The target is small ribosomal subunit protein bS6 from Chloroflexota.

Target sequence: MKQYELVIVISPEVDQENSDKIINNLSTLVNSNEGTIEDWDRWGMRKLAYPINKFREGNYASSLINIDPAKVTTIEGNIRSNEDILRHLLTTKD

Starting binder sequence: GSYKEDYEQMFADLIWVKLMLRKQYYETTDPEEKKELEELMKEFSNVKNYDKKELIKALKKAKDFFKGYKEPYEIVKGIIKAFEPQ

Folding the sequences together gives this model.
Amino acid sequence: MKQYELVIVISPEVDQENSDKIINNLSTLVNSNEGTIEDWDRWGMRKLAYPINKFREGNYASSLINIDPAKVTTIEGNIRSNEDILRHLLTTKD
Amino acid sequence: GSYKEDYEQMFADLIWVKLMLRKQYYETTDPEEKKELEELMKEFSNVKNYDKKELIKALKKAKDFFKGYKEPYEIVKGIIKAFEPQ
Repeated sequence: MKQYELVIVISPEVDQENSDKIINNLSTLVNSNEGTIEDWDRWGMRKLAYPINKFREGNYASSLINIDPAKVTTIEGNIRSNEDILRHLLTTKD
Repeated sequence: GSYKEDYEQMFADLIWVKLMLRKQYYETTDPEEKKELEELMKEFSNVKNYDKKELIKALKKAKDFFKGYKEPYEIVKGIIKAFEPQ
């Protein structure tokens, strides 16, 4: 088990309801991989210093994850497959 | 917008730069790069207390570090451009 910091940037075209679903699905994914995830910190809409797929802004959210390092690729693979998540960083907090 | 909104944008961008530096710190196998990253990450350790001039100075050091990387370099360059007058 290691602690990770996850930050995601959600597409500005995604409304609040679907944004909540994205976040809840990620939390479920972490839990189903025998990890724990803390409450999400929603930063709100922010400008992107480097545009992604024509988007110049996105909704930032972050959380802390405790999970087996062997499961990290599964989490990141799921994130990368979601077209509504424009960018992410997942890194060990140590 | 408000003055709070401008500060919050700069803070979010700085956090992203710190995370990119930390990611490279844990991924690199080059001990000299690891040492350089330790020193550079220290430049970002107290950013909440920096004025804009100090923040831009720290960002330029991060930009120079990422010069050999494509996306991180462009991100830091864009951050600097967004917060410098011009």

All structures and changes in binding described here come from computation, not measurement.

## Trial 1: I75Q

Ile75, in the binder's helix 4, rests against the target's Tyr50 and Arg87. What happens to predicted binding in the I75Q variant?

Result: It likely stays put, and the starting sequence remains the working design. Gln75 still touches Tyr50 and hydrogen-bonds to Arg87, while the binder's Leu19 picks up the target's Glu5. The polar bond may make up for lost nonpolar contact.

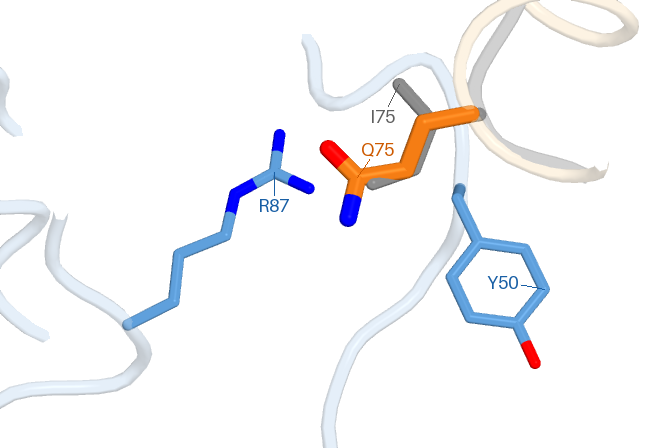
I75Q beside Tyr50 and Arg87, with the old side chain gray, the new one orange and target residues blue. In every panel, a dashed line is a polar contact in that particular model; only those that persist from model to model count as bonds in the text.

## Trial 2: E8S/L19Y

In the binder's helix 1, Glu8 forms a salt bridge with the target's Arg46, and Leu19 touches the target's Val7. Is E8S/L19Y predicted to be a stronger or a weaker candidate for binding?

Result: Weaker, it seems. The variant cannot be placed reliably on the target. Serine gives up the charge pair and tyrosine may crowd the strand surface, but their effects cannot be separated.

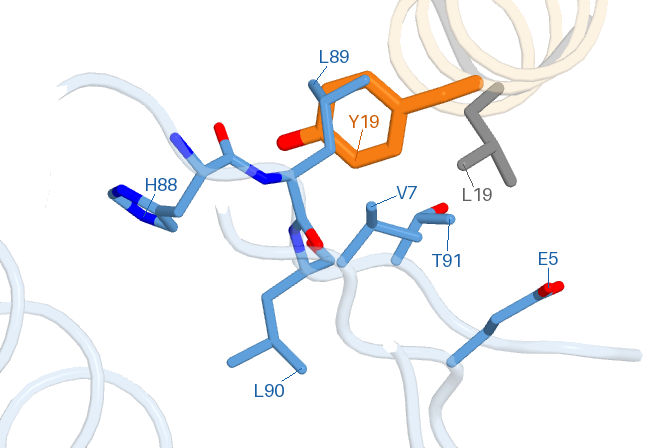
L19Y, overlaid on the earlier pose, with target Glu5, Val7 and His88 to Thr91.

## Trial 3: E74I/G78M

In helix 4, Glu74 lies against the target's Tyr50, and Gly78 only grazes its Ala49. Is E74I/G78M expected to bind less well than the working design?

Result: Yes, weaker binding is predicted. No dependable complex emerges. Methionine may need more room than this target loop allows, though losing Glu74 could also matter.

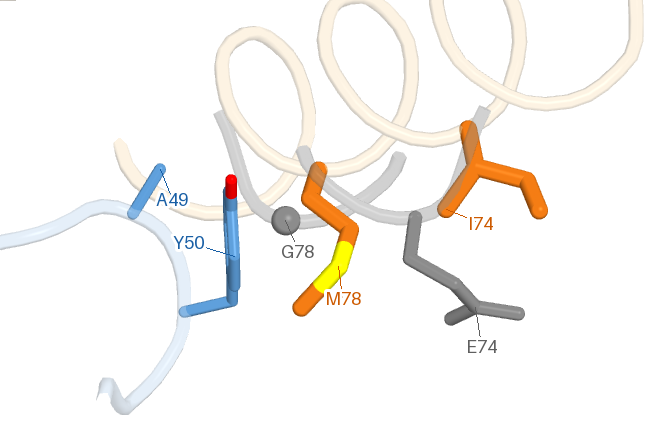
E74I and G78M with target Ala49 and Tyr50.

## Trial 4: E71A

Glu71 of helix 4 makes a salt bridge with the target's Arg87. What happens to predicted binding with E71A?

Result: It likely falls sharply, and the binder's placement becomes uncertain. Alanine has neither the charge nor the reach to engage Arg87, which suggests that this contact helps anchor helix 4.

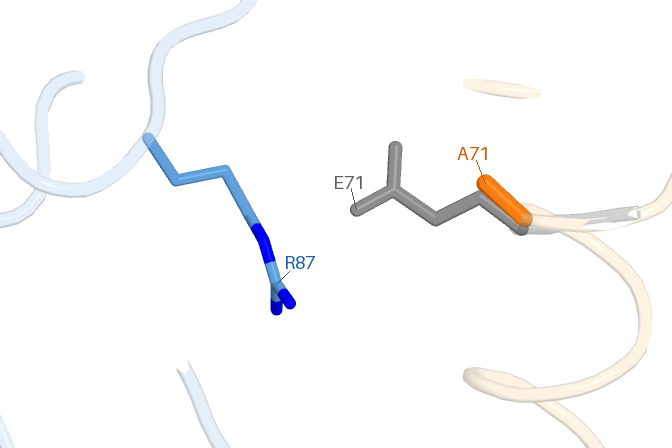
E71A, overlaid on the earlier pose, with target Arg87.

## Trial 5: K23Q

Lys23 of helix 1 lies along the target's Leu89. Is K23Q predicted to be a stronger or a weaker candidate?

Result: Much weaker, it seems, with no trustworthy binding arrangement. Lysine's long hydrocarbon stem can cover a leucine while its charged tip stays free for polar partners. The shorter, neutral glutamine may be unable to do both.

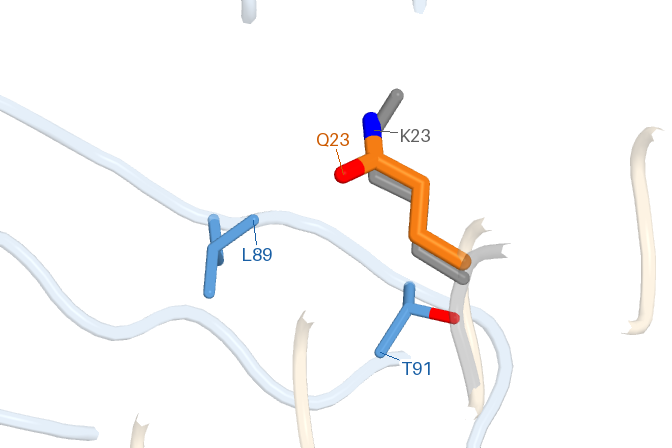
K23Q, overlaid on the earlier pose, with target Leu89 and Thr91.

## Trial 6: Q9D/M10Y

In helix 1, Gln9 touches the target's Arg46 and Lys47 and hydrogen-bonds to the Lys47 backbone, while Met10 has no consistent partner. Is Q9D/M10Y expected to bind less well?

Result: No, better binding is predicted, and this becomes the working design. Asp9 forms a salt bridge with Lys47, and Tyr10 settles against Lys47 and Ala49. The binder's unchanged Asp13 gains a hydrogen bond to the target's Tyr60 and a salt bridge with its Arg87, although the binder's Arg22 comes near the like-charged Lys93 of the target. Together, the substitutions appear to seat helix 1 more snugly.

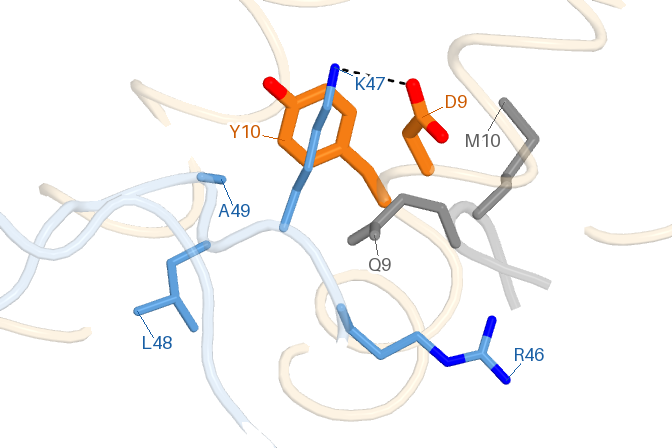
Q9D and M10Y with target Arg46, Lys47, Leu48 and Ala49.

## Trial 7: W16H

Trp16, midway along helix 1, spreads across the target's Val7, Val9, Tyr60, Arg87, His88 and Leu89. What happens to predicted binding with W16H?

Result: It likely drops steeply. The model finds no convincing fit. Histidine is smaller and more polar, and probably leaves much of this largely nonpolar patch uncovered.

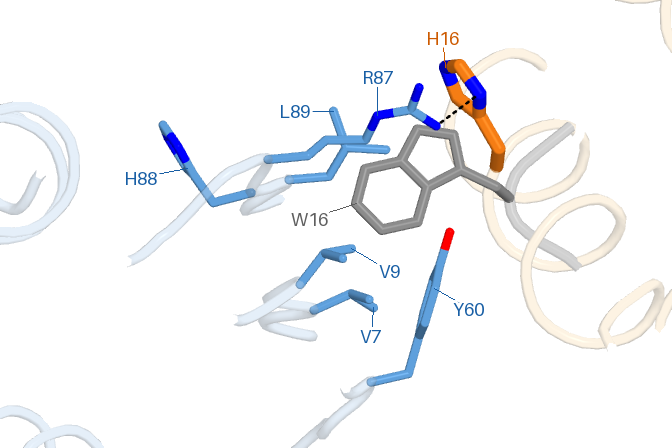
W16H with target Val7, Val9, Tyr60, Arg87, His88 and Leu89.

## Trial 8: E71W/G78V

In helix 4, Glu71 pairs with the target's Arg87, and Gly78 brushes its Ala49. Is E71W/G78V predicted to be a stronger or a weaker candidate?

Result: Weaker, it seems. Both new side chains reach the target's Tyr50, and Val78 also meets Ala49, but the salt bridge is gone. In helix 1, Tyr10 loses the target's Lys47, Ala12 loses Trp43, and Asp13 loses its hydrogen bond to Tyr60. Added bulk on one helix may be levering the other out of place.

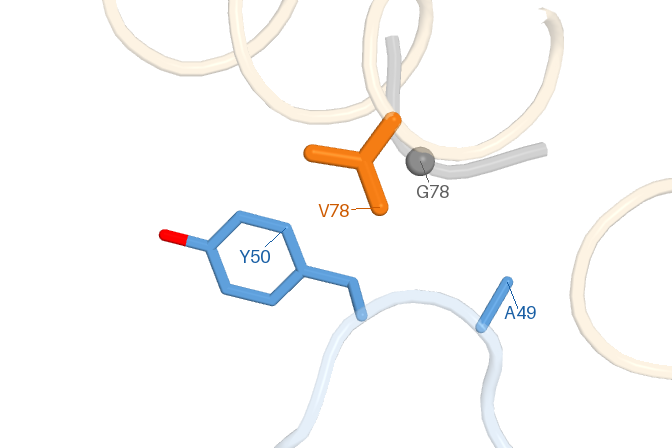
G78V with target Ala49 and Tyr50.

## Trial 9: D13I

Asp13 of helix 1 touches the target's Leu48 and Ala49, hydrogen-bonds to the Ala49 backbone and to Tyr60, and forms a salt bridge with Arg87. Is D13I expected to bind less well?

Result: Yes, far weaker binding is predicted, and the complex is no longer well defined. Isoleucine's side chain can make none of these polar bonds, so it probably strands the target groups that aspartate satisfies.

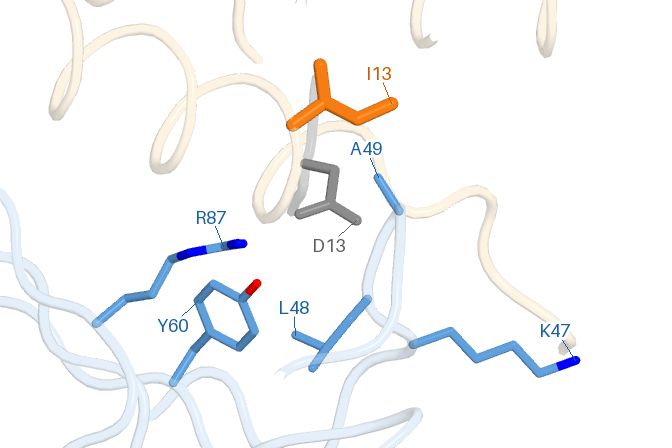
D13I with target Lys47, Leu48, Ala49, Tyr60 and Arg87.

## Trial 10: Y10N

The binder's Tyr10 leans on the target's Lys47 and Ala49. What happens to predicted binding with Y10N?

Result: It likely goes down. Asn10 makes only glancing contact with the target's Arg46. The binder's Asp9 no longer nestles against Lys47, and Asp13 loses its bonds to Tyr60 and Arg87. The ring thus seems to support its neighbors' contacts as well as making its own.

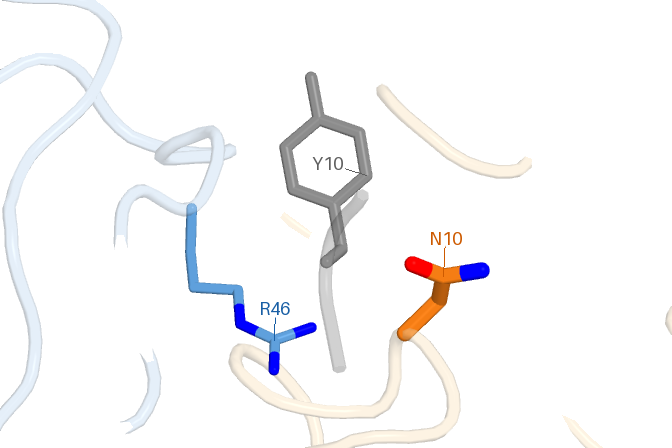
Y10N with target Arg46, the earlier binder overlaid on the new pose.

## Trial 11: A12F/D13Q

In helix 1, Ala12 sits against the target's Trp43, Arg46 and Tyr60, while Asp13 bonds to its Ala49 backbone, Tyr60 and Arg87. Is A12F/D13Q predicted to be a stronger or a weaker candidate?

Result: Far weaker, it seems. No reliable docking is found. Phenylalanine may overfill the space around position 12, and glutamine lacks the charge to pair with Arg87. Either could be responsible.

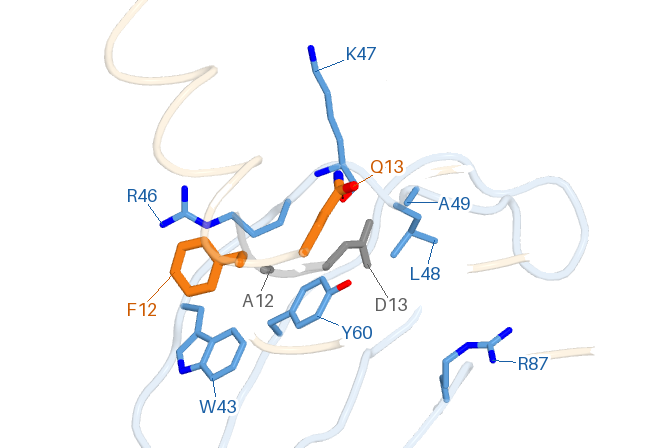
A12F and D13Q with target Trp43, Arg46 to Ala49, Tyr60 and Arg87.

## Trial 12: D9E/W16E

The binder's Asp9 pairs with the target's Lys47, and Trp16 covers the patch around its Val7, Val9 and Leu89. Is D9E/W16E expected to bind less well?

Result: Yes, much weaker binding is predicted, with the binder's position left unresolved. D9E keeps its charge, whereas W16E puts a carboxylate on a nonpolar surface. Given trial 7, losing tryptophan is the likelier cause, though it is not isolated here.

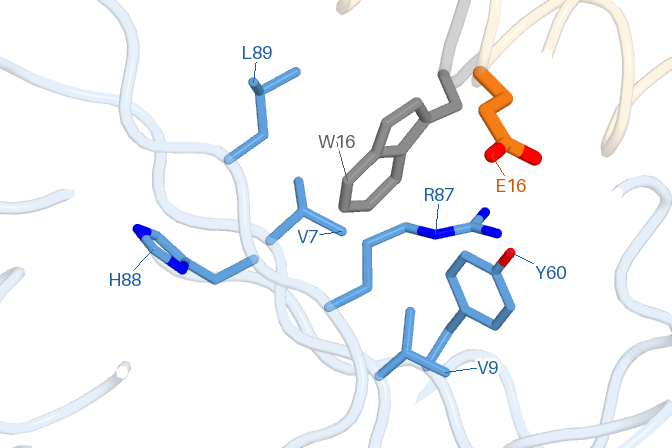
W16E, overlaid on the earlier pose, with target Val7, Val9, Tyr60 and Arg87 to Leu89.

## Trial 13: D9E/D13K

The binder's Asp9 and Asp13 form salt bridges with the target's Lys47 and Arg87, respectively. What happens to predicted binding with D9E/D13K?

Result: It likely goes down a long way, and no credible complex is modelled. Lysine would bring a positive charge toward Arg87 and cannot accept aspartate's hydrogen bonds. That fits the other replacements of Asp13, although D9E may contribute.

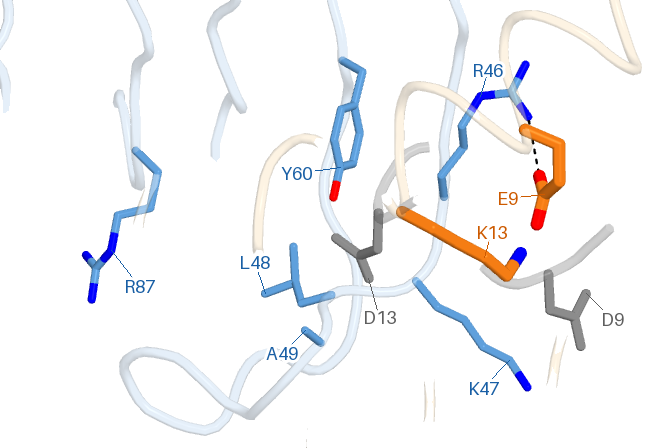
D9E and D13K with target Arg46 to Ala49, Tyr60 and Arg87.

## Trial 14: I79L

Ile79 of helix 4 touches the target's Ala49. Is I79L predicted to be a stronger or a weaker candidate?

Result: Much stronger, it seems, and it becomes the working design. Leu79 still meets Ala49, but contacts shift in helix 1. Glu8 gains a backbone hydrogen bond with the target's Arg46, Asp9 and the target's Lys47 bond backbone to backbone, and Tyr10 reaches Leu48, while Leu19 leaves Val7. Leucine branches farther from the backbone than isoleucine, which may let both helices settle more closely on the target's loop.

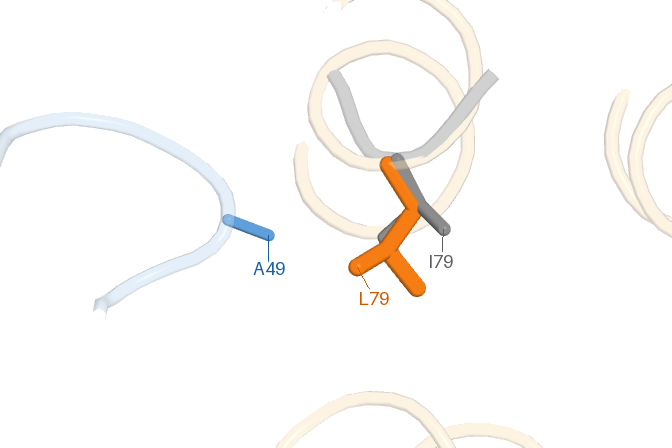
I79L with target Ala49.

## Trial 15: Y26H/K81E

Tyr26 of helix 1 touches the target's Thr92, while Lys81 of helix 4 has no lasting contact. Is Y26H/K81E expected to bind less well?

Result: No, comparable binding is predicted, and the working design is unchanged. His26 hydrogen-bonds to Thr92 and touches the target's Asp94. Glu81 also stays clear of the target, which probably explains why the charge reversal is tolerated.

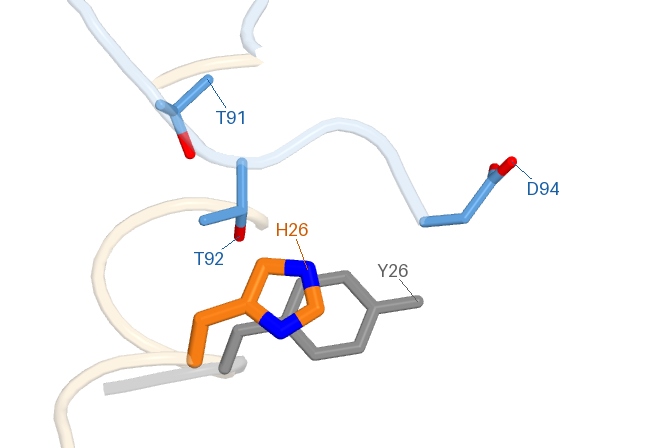
Y26H with target Thr91, Thr92 and Asp94.

## Trial 16: W16R/I75Q

The binder's Trp16 fills the patch between the target's Val7, Tyr60 and Leu89, and both it and Ile75 touch Arg87. Ile75 also meets the target's Tyr50. What happens to predicted binding with W16R/I75Q?

Result: It likely falls heavily, leaving no settled placement. I75Q alone changed little on the starting design, so suspicion falls on W16R. Arginine lacks the broad nonpolar face and would add positive charge beside Arg87.

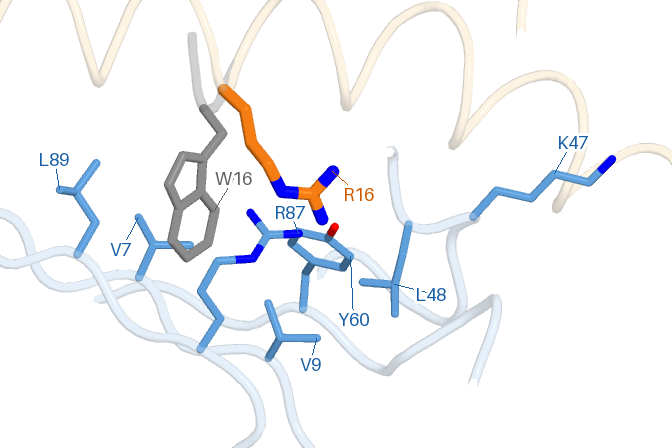
W16R, overlaid on the earlier pose, with target Val7, Val9, Lys47, Leu48, Tyr60, Arg87 and Leu89.

## Trial 17: L79Q

The binder's Leu79 rests against the target's Ala49. Is L79Q predicted to be a stronger or a weaker candidate?

Result: Much weaker, it seems. Gln79 keeps that contact, and Leu19 regains the target's Val7. However, Tyr10, Asp13 and Glu71 no longer press against the target's Leu48, Tyr60 and Arg87, respectively. Since isoleucine also trails leucine, position 79 appears to need both nonpolar character and a particular shape.

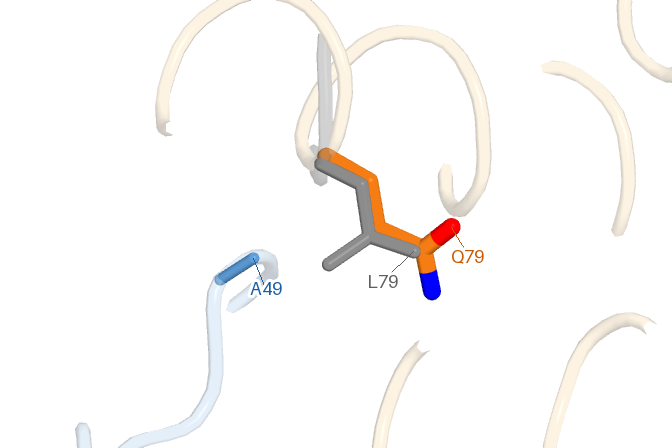
L79Q with target Ala49.

## Trial 18: Y26H

The binder's Tyr26 contacts the target's Thr92 at the edge of the interface. Is Y26H alone expected to bind less well?

Result: No, comparable binding is predicted, so the working design keeps tyrosine. His26 touches Thr92 and Asp94, this time hydrogen-bonding to Asp94. Either ring seems to suit this polar rim.

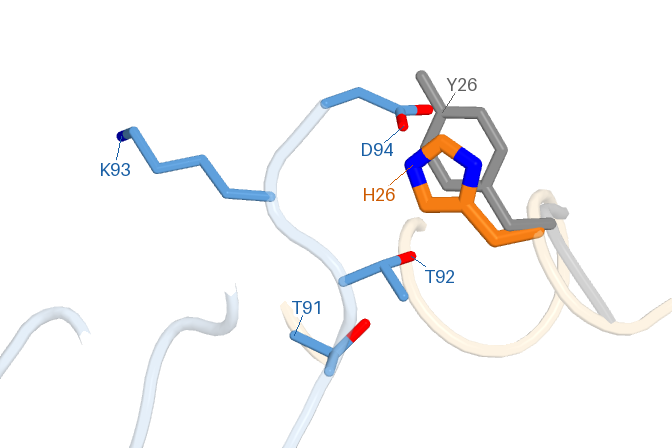
Y26H with target Thr91, Thr92, Lys93 and Asp94.

## The final design

The best design carries Q9D/M10Y/I79L. It is predicted to bind far better than the starting design, with a confidently modelled interface.

Final binder sequence: GSYKEDYEDYFADLIWVKLMLRKQYYETTDPEEKKELEELMKEFSNVKNYDKKELIKALKKAKDFFKGYKEPYEIVKGLIKAFEPQ

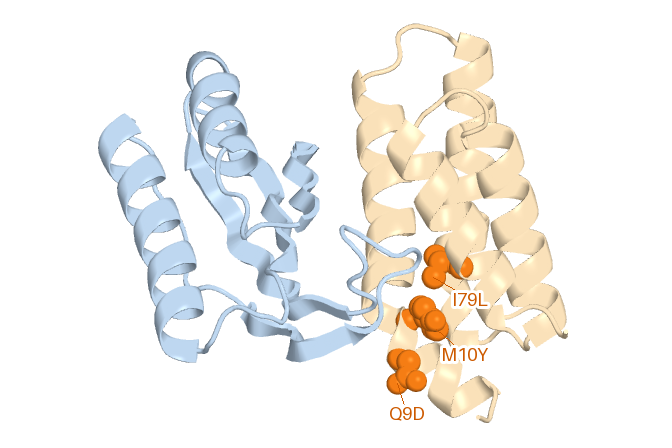
The final complex, with the target pale blue, the binder pale orange and side chains that differ from the start as orange spheres.

## What this target wants

The predictions favor a helix 1 anchored by Trp16 on the nonpolar strand surface and by Asp13, which links the target's Ala49 backbone, Tyr60 and Arg87. Every variant replacing either has much weaker predicted binding. They also favor a ring at position 10 against the target's Lys47 to Ala49, and the long Lys23 over its Leu89. An acidic residue at 9 and a small one at 12 fit well, though neither is tested alone.

On helix 4, the predictions favor leucine at 79 beside the target's Ala49 and glutamate at 71 near its Arg87. There is more latitude at 75, at 26 on helix 1, and apparently at 81.

The changes to avoid are smaller or charged residues at 16, loss of the carboxylate at 13 or 71, and a polar side chain at 79. Extra bulk at 12, 19 or 78 also looks unfavorable, although that evidence comes only from paired substitutions.